A helical protein surface rich in leucine, isoleucine and phenylalanine, with charged residues at its margins, poses a double problem: a binder must fit the nonpolar side chains closely while accommodating the charges beside them. Here that surface belongs to a metal-binding protein from an Archaeoglobales archaeon, and the binder is an 89-residue minibinder that meets it with two helices.

Target sequence: MHKGEIIWLHVILFKIRKMLETCRFTGKYFQLYDKLSVFPSHIHKRKVDHKKAIFILCLGILEVLHEKPMIVTECGSINLSEIIDLSSQVRFI

Starting binder: MAIESLAEFGRLLLRIMAEAAREGFDVLEEEAEEGDVEARRAVRRLYRRFQRELERLEEAVARAFRGRSGRAARSFRALLRRLRRAPRQ

Here is the predicted structure of the unmutated complex.
């Protein structure tokens, strides 16, 4: 994947994280991601830096879903249409 | 509506995370090779945790599509076949 596609994927996952954070869960599943300090807006950081951040961000999202498997259907702030629209712009999705 | 939303969200996540696991793990493993034994062990623990959580999501999404035959269900089953053939690290 090209760097622009990686950063776009990072944006999508970060939006998913923010939507999930409007809902209540008990664990602190994004501490490792935050300590990495690589965010989608850091467009000058290397493609490999964004790839690492994406992996760790995905792990945090999976852990939220492990605690609350139905969070998507129970949390009114999760906008699947927006996520689908953003994802349609990435060719491998 | 709620079941359709879960299935579509889960399918999208599975596709995104399959790519992230492959590309992100390769980078982490390469960097851990330059580190000590503890760094390599930490990366393997992260990978094993990721794989367990991903498998749980796959099972949850599969349950959401159980017995369904629509276009979304066919797309999900095709995705699962791709994930099962993709190399994992």

Every structure and every effect on binding below is a computational prediction, not a measurement. Each candidate is built on and compared with the working design, the best one so far.

## Candidate 1: position 53

The mutation is E to L at position 53, in the binder's second helix, where glutamate packs against target L62 and hydrogen-bonds to H66. It is predicted to be advantageous and enters the working design. Leucine gives up the hydrogen bond but touches target L62, E63 and H66. Removing a negative charge near E63 may outweigh the lost bond.

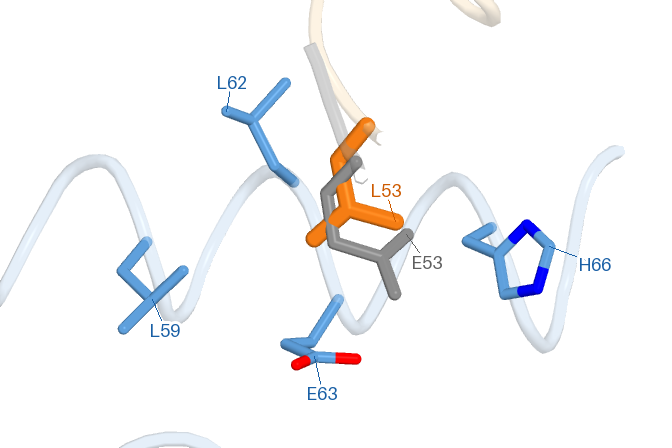
E to L at position 53 near target L62, E63 and H66, with the old side chain gray, the new one orange and the target's residues blue. Throughout, dashed lines are the polar contacts of just the one model drawn; a bond that most other predictions lack is treated as absent in the text.

## Candidate 2: position 31

E to K at position 31, in the first helix, replaces a salt-bridge partner of target K52. This is predicted to be severely damaging, and the model cannot place the binder with confidence. Repulsion between the two lysines is the likely cause.

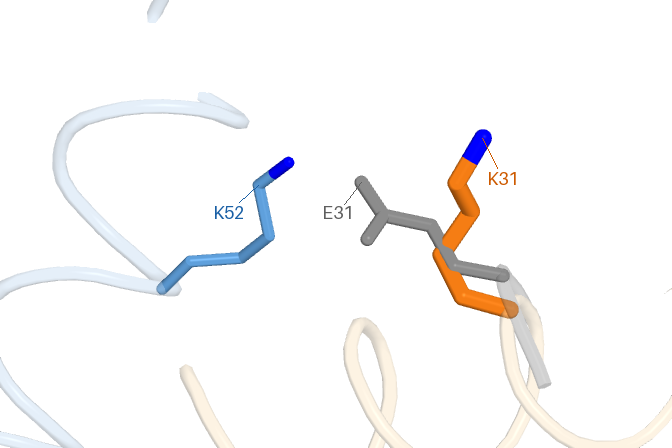
E to K at position 31, with target K52.

## Candidate 3: positions 12 and 13

L to V at position 12 accompanies L to F at position 13. The first leucine rests on target I83, I84 and S87; the second grazes I16 and L65. The pair is expected to hurt. Valine loses target S87, while phenylalanine packs against I16, I61 and L65. Shorter reach or added bulk could be responsible.

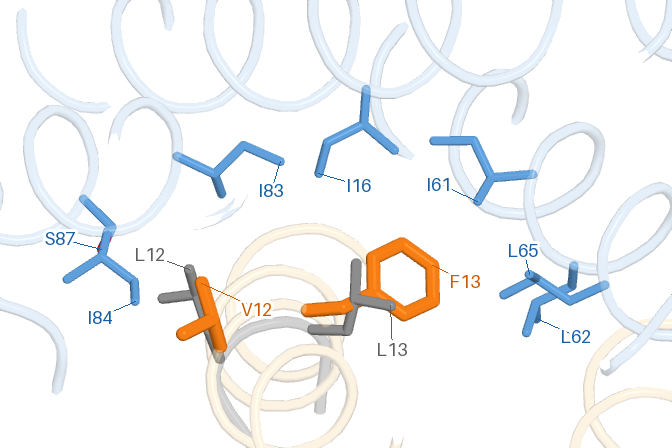
L to V at position 12 and L to F at position 13, with target I16, I61, L65, I83, I84 and S87.

## Candidate 4: positions 19 and 28

This candidate combines E to N at position 19, which touches target F92, with L to A at position 28, which lies against K52 and F55. It is less likely to bind, by the model. Asparagine meets target M1 and hydrogen-bonds to the F92 backbone, but alanine makes no lasting contact. The lost leucine packing plausibly outweighs the new bond.

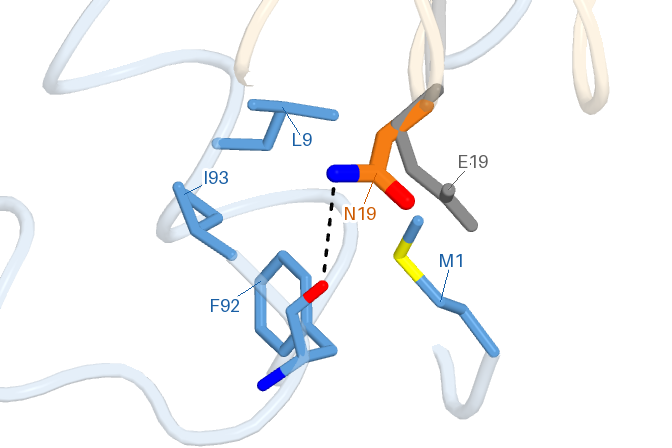
E to N at position 19, with target M1, L9, F92 and I93.

## Candidate 5: positions 12 and 53

L to V at position 12 returns, now with L to A at position 53. The leucines cover target I83, I84 and S87, and L62, E63 and H66, respectively. The combination is predicted to be deleterious. Valine only brushes target S87 and alanine retains just L62, so both may be too short.

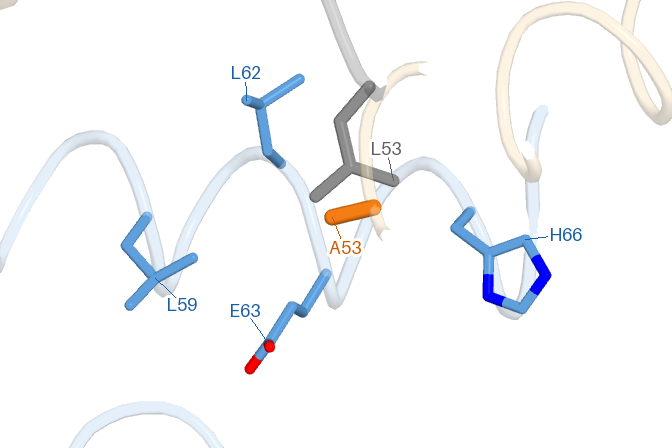
L to A at position 53, with target L62, E63 and H66.

## Candidate 6: position 9

F to L at position 9 alters a ring that sits among target I16, M19, V72 and L80. The mutation is predicted to be neutral, and the working design keeps phenylalanine. Leucine holds target V72 and L80 while losing the others, suggesting that nonpolar packing here need not be aromatic.

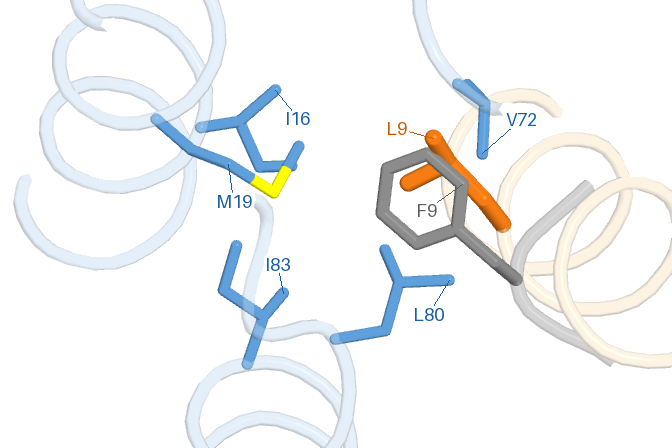
F to L at position 9, with target I16, M19, V72 and L80.

## Candidate 7: positions 16 and 31

I to L at position 16 comes with E to Q at position 31. The isoleucine contacts target L9 and L13, and the glutamate pairs with K52. Together they are expected to hurt. Leucine adds target I12 and I93, while glutamine touches K52 without a salt bridge. Losing that attraction would fit candidate 2, though the leucine may contribute.

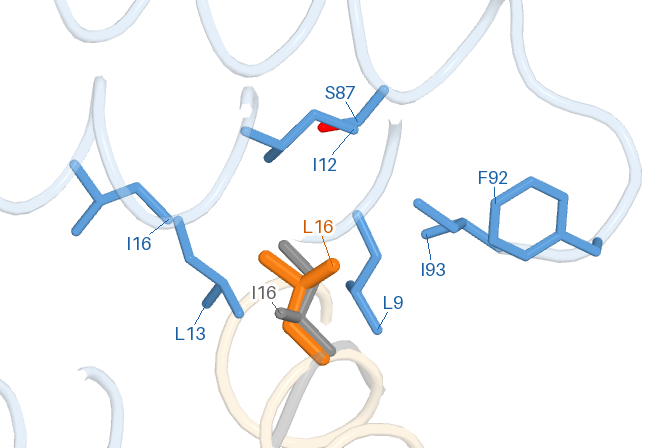
I to L at position 16, with target L9, I12, L13 and I93.

## Candidate 8: position 53

L to M at position 53 changes the side chain lying against target L62, E63 and H66. The prediction is strongly deleterious. Methionine touches the same residues, which leaves the drop unexplained; its flexibility or subtle shifts in neighboring packing may matter.

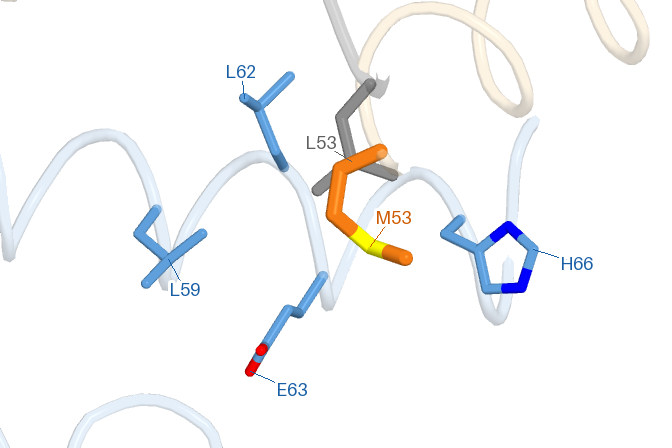
L to M at position 53, with target L62, E63 and H66.

## Candidate 9: positions 53 and 87

L to E at position 53 restores the original residue beside target L62, E63 and H66, while P to V at position 87 changes a tail residue with no stable target contact. The pair is predicted to be beneficial, and both are carried forward. Glutamate regains its hydrogen bond to target H66, despite the like charge of E63, and valine grazes F55. Only the valine distinguishes this candidate from the lower-ranked starting binder, so it probably supplies the gain.

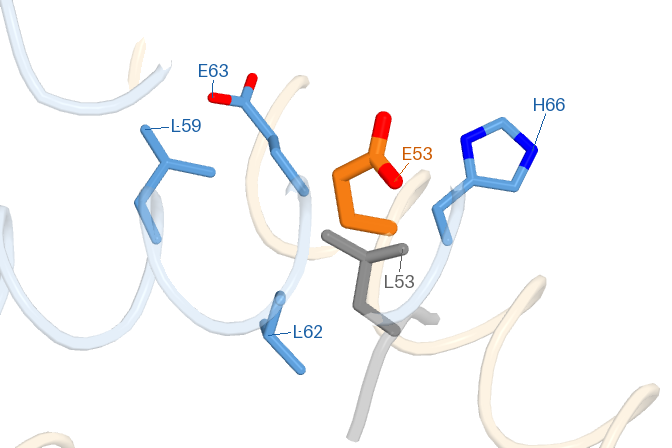
L to E at position 53, with target L62, E63 and H66.

## Candidate 10: position 2

A to S at position 2 affects a residue near the binder's N terminus that has no steady hold on the target. It is expected to hurt considerably. Serine makes no steady contact either, so the interface offers no direct explanation.

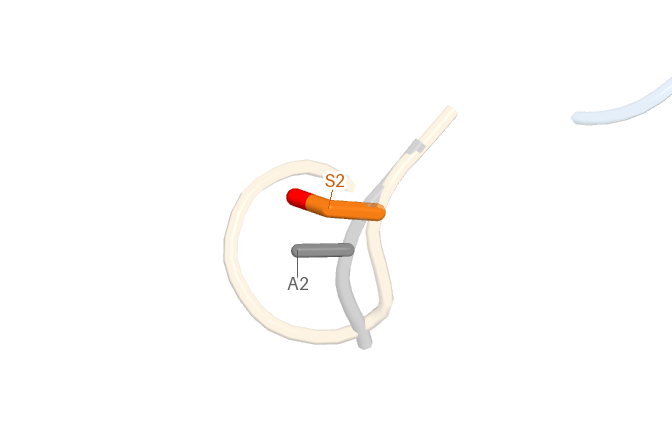
A to S at position 2, with no target residue close enough to draw.

## Candidate 11: positions 12 and 23

L to I at position 12 is paired with E to Q at position 23. The leucine touches target I84 and S87; the glutamate touches M1 and I6 and forms a salt bridge with K51. The candidate is much less likely to bind, by the model. Both replacements keep their neighbors, but the salt bridge becomes a hydrogen bond. Lost charge is a plausible cause, although isoleucine also suits a helix less well than leucine.

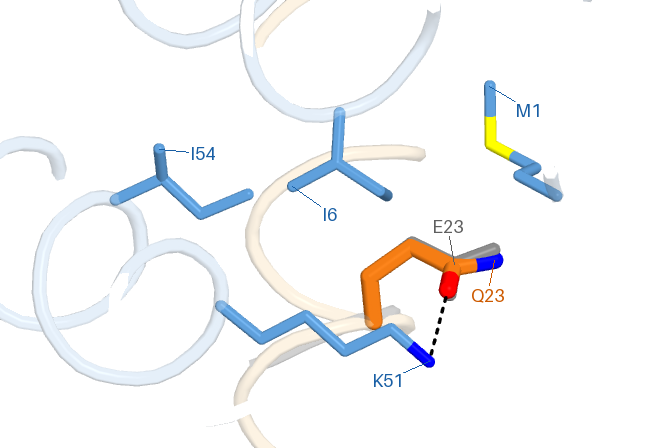
E to Q at position 23, with target M1, I6 and K51.

## Candidate 12: position 65

F to M at position 65 changes a second-helix residue that makes no consistent target contact. This is predicted to be highly damaging. Methionine also stays off the target, so any cause is probably indirect, perhaps in the binder's own packing.

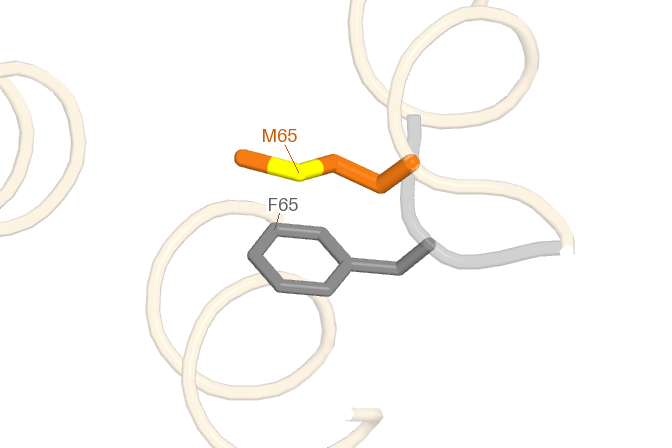
F to M at position 65, with no target residue near enough to show.

## Candidate 13: positions 19 and 46

E to M at position 19 joins L to Y at position 46. The glutamate lies against target F92, and the leucine skims L32 and L59. The pair is predicted to be severely deleterious. No reliable binding arrangement emerges, leaving no contacts from which to assign blame.

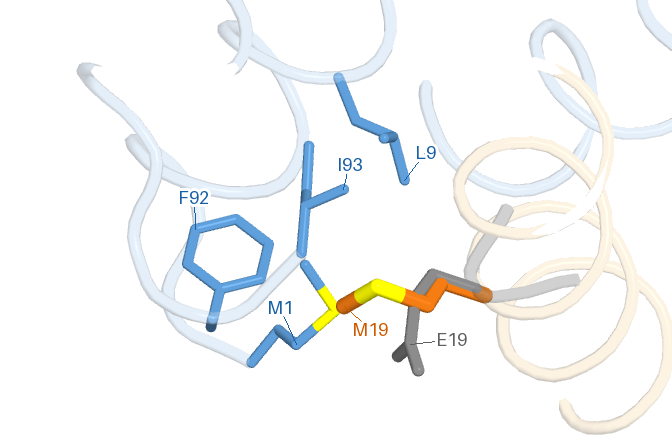
E to M at position 19, with target M1, L9, F92 and I93.

## Candidate 14: positions 9 and 54

Here F to V at position 9 accompanies L to Y at position 54. The phenylalanine contacts target M19, V72, L80 and I83, and the leucine lightly touches L62. A large loss in binding is predicted. Valine keeps only target V72 and L80, and tyrosine packs against L62. Leucine at position 9 was tolerated with those same contacts, so valine's smaller, branched shape or tyrosine's bulk may be the problem.

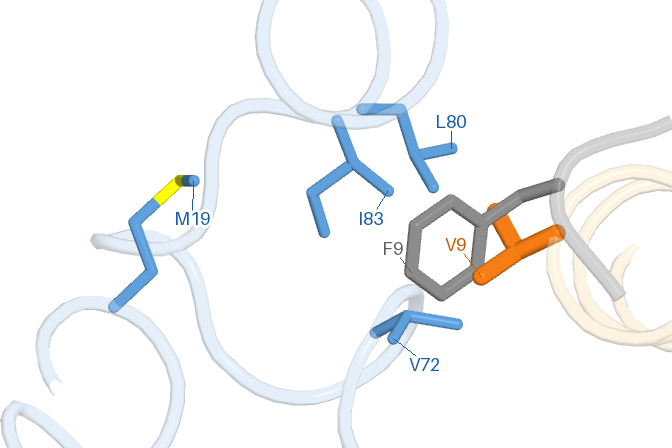
F to V at position 9, with target M19, V72, L80 and I83.

## Candidate 15: position 25

F to L at position 25 replaces a first-helix ring that just reaches target F55. The mutation is expected to hurt badly. Leucine makes firmer contact with F55, so lost contact is not the explanation; the ring may instead support the binder's fold.

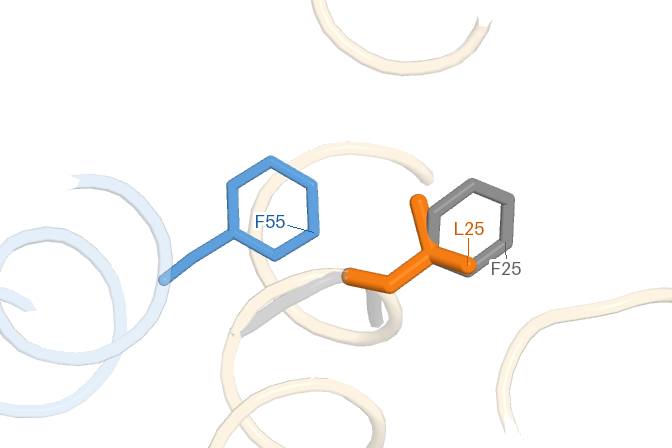
F to L at position 25, with target F55.

## Candidate 16: positions 21 and 46

A to L at position 21 comes with L to M at position 46. The alanine grazes target F55 and C58, and the leucine grazes L32 and L59. Binding becomes far less likely, by the model. The new leucine presses on target F55 and C58, methionine also meets F55, and binder F50 loses that ring. Crowding may displace useful packing.

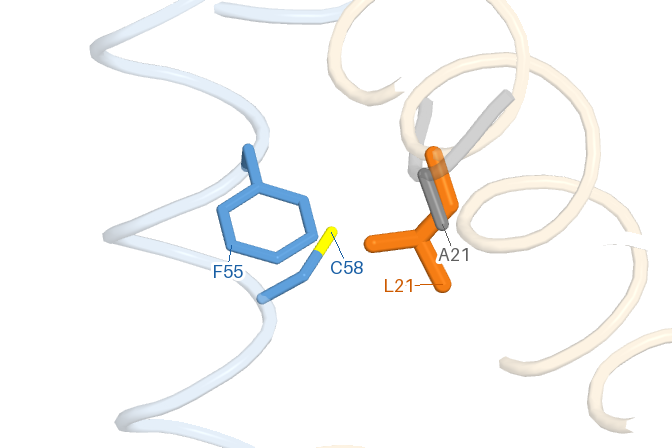
A to L at position 21, with target F55 and C58.

## Candidate 17: positions 3 and 54

I to V at position 3, which has no stable target contact, is combined with L to V at position 54, which brushes target L62. The pair is predicted to be advantageous, and both join the working design. Binder V3 remains off the target, V54 settles against L62, and binder L46 gains target I56. The smaller side chain at 54 may let the helix seat better, but neither mutation is tested alone.

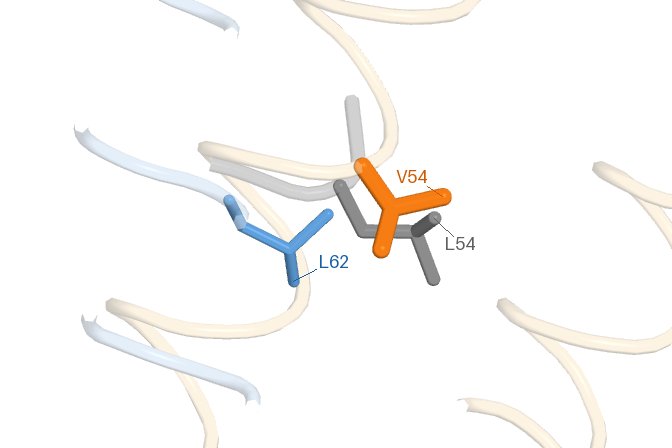
L to V at position 54, with target L62.

## Candidate 18: positions 19 and 23

E to Y at position 19 accompanies E to M at position 23. The first glutamate skims target M1, L9 and F92; the second touches M1 and I6 and pairs with K51. The combination is expected to hurt. Tyrosine packs more firmly and methionine adds target I54, but the salt bridge disappears. As in candidate 11, its loss may be the cost.

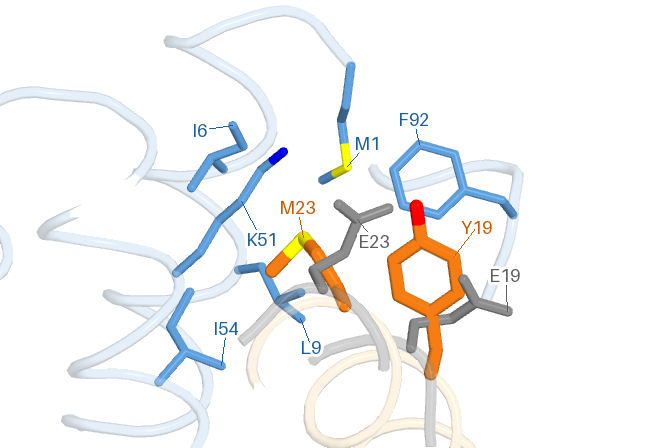
E to Y at position 19 and E to M at position 23, with target M1, I6, L9, K51, I54 and F92.

## What the target wants

The best design is candidate 17, carrying I to V at position 3, L to V at position 54 and P to V at position 87. It is predicted to bind far better than the starting binder, with a confidently modelled interface.

Final binder: MAVESLAEFGRLLLRIMAEAAREGFDVLEEEAEEGDVEARRAVRRLYRRFQREVERLEEAVARAFRGRSGRAARSFRALLRRLRRAVRQ

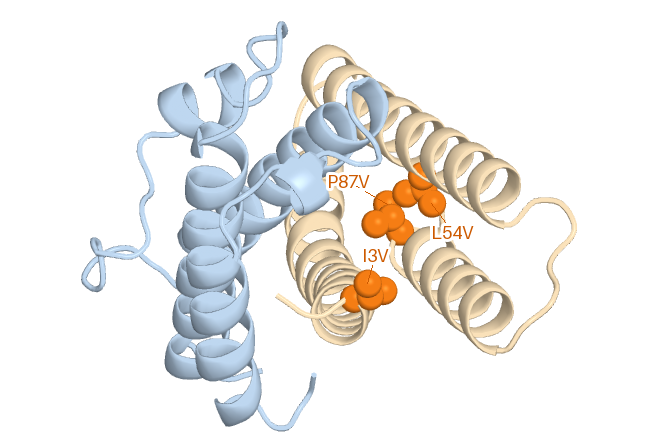
The final complex, with the target pale blue, the binder pale orange and side chains that differ from the start as orange spheres.

The predictions favor a nonpolar face with acidic residues at its edge. Binder F9, L12, L13, I16 and M17 cover the target patch that includes L13, I16, I61, V72, L80 and I84, and leucine is tolerated at position 9. Binder A21, F25, L28, F50 and V87 surround target F55. Glutamates at binder positions 23 and 31 pair with target K51 and K52, and binder R49 pairs with E63. Near target L62, the model accepts leucine or glutamate at position 53, but not methionine, and the best design has a compact valine at 54.

The predictions argue against reversing the charge at binder position 31 and, less certainly because those mutations come in pairs, against neutralizing 23 or 31, shortening 12 or 28, or enlarging 21 or 54. They also favor keeping binder A2, F25 and F65, even though these touch the target little or not at all.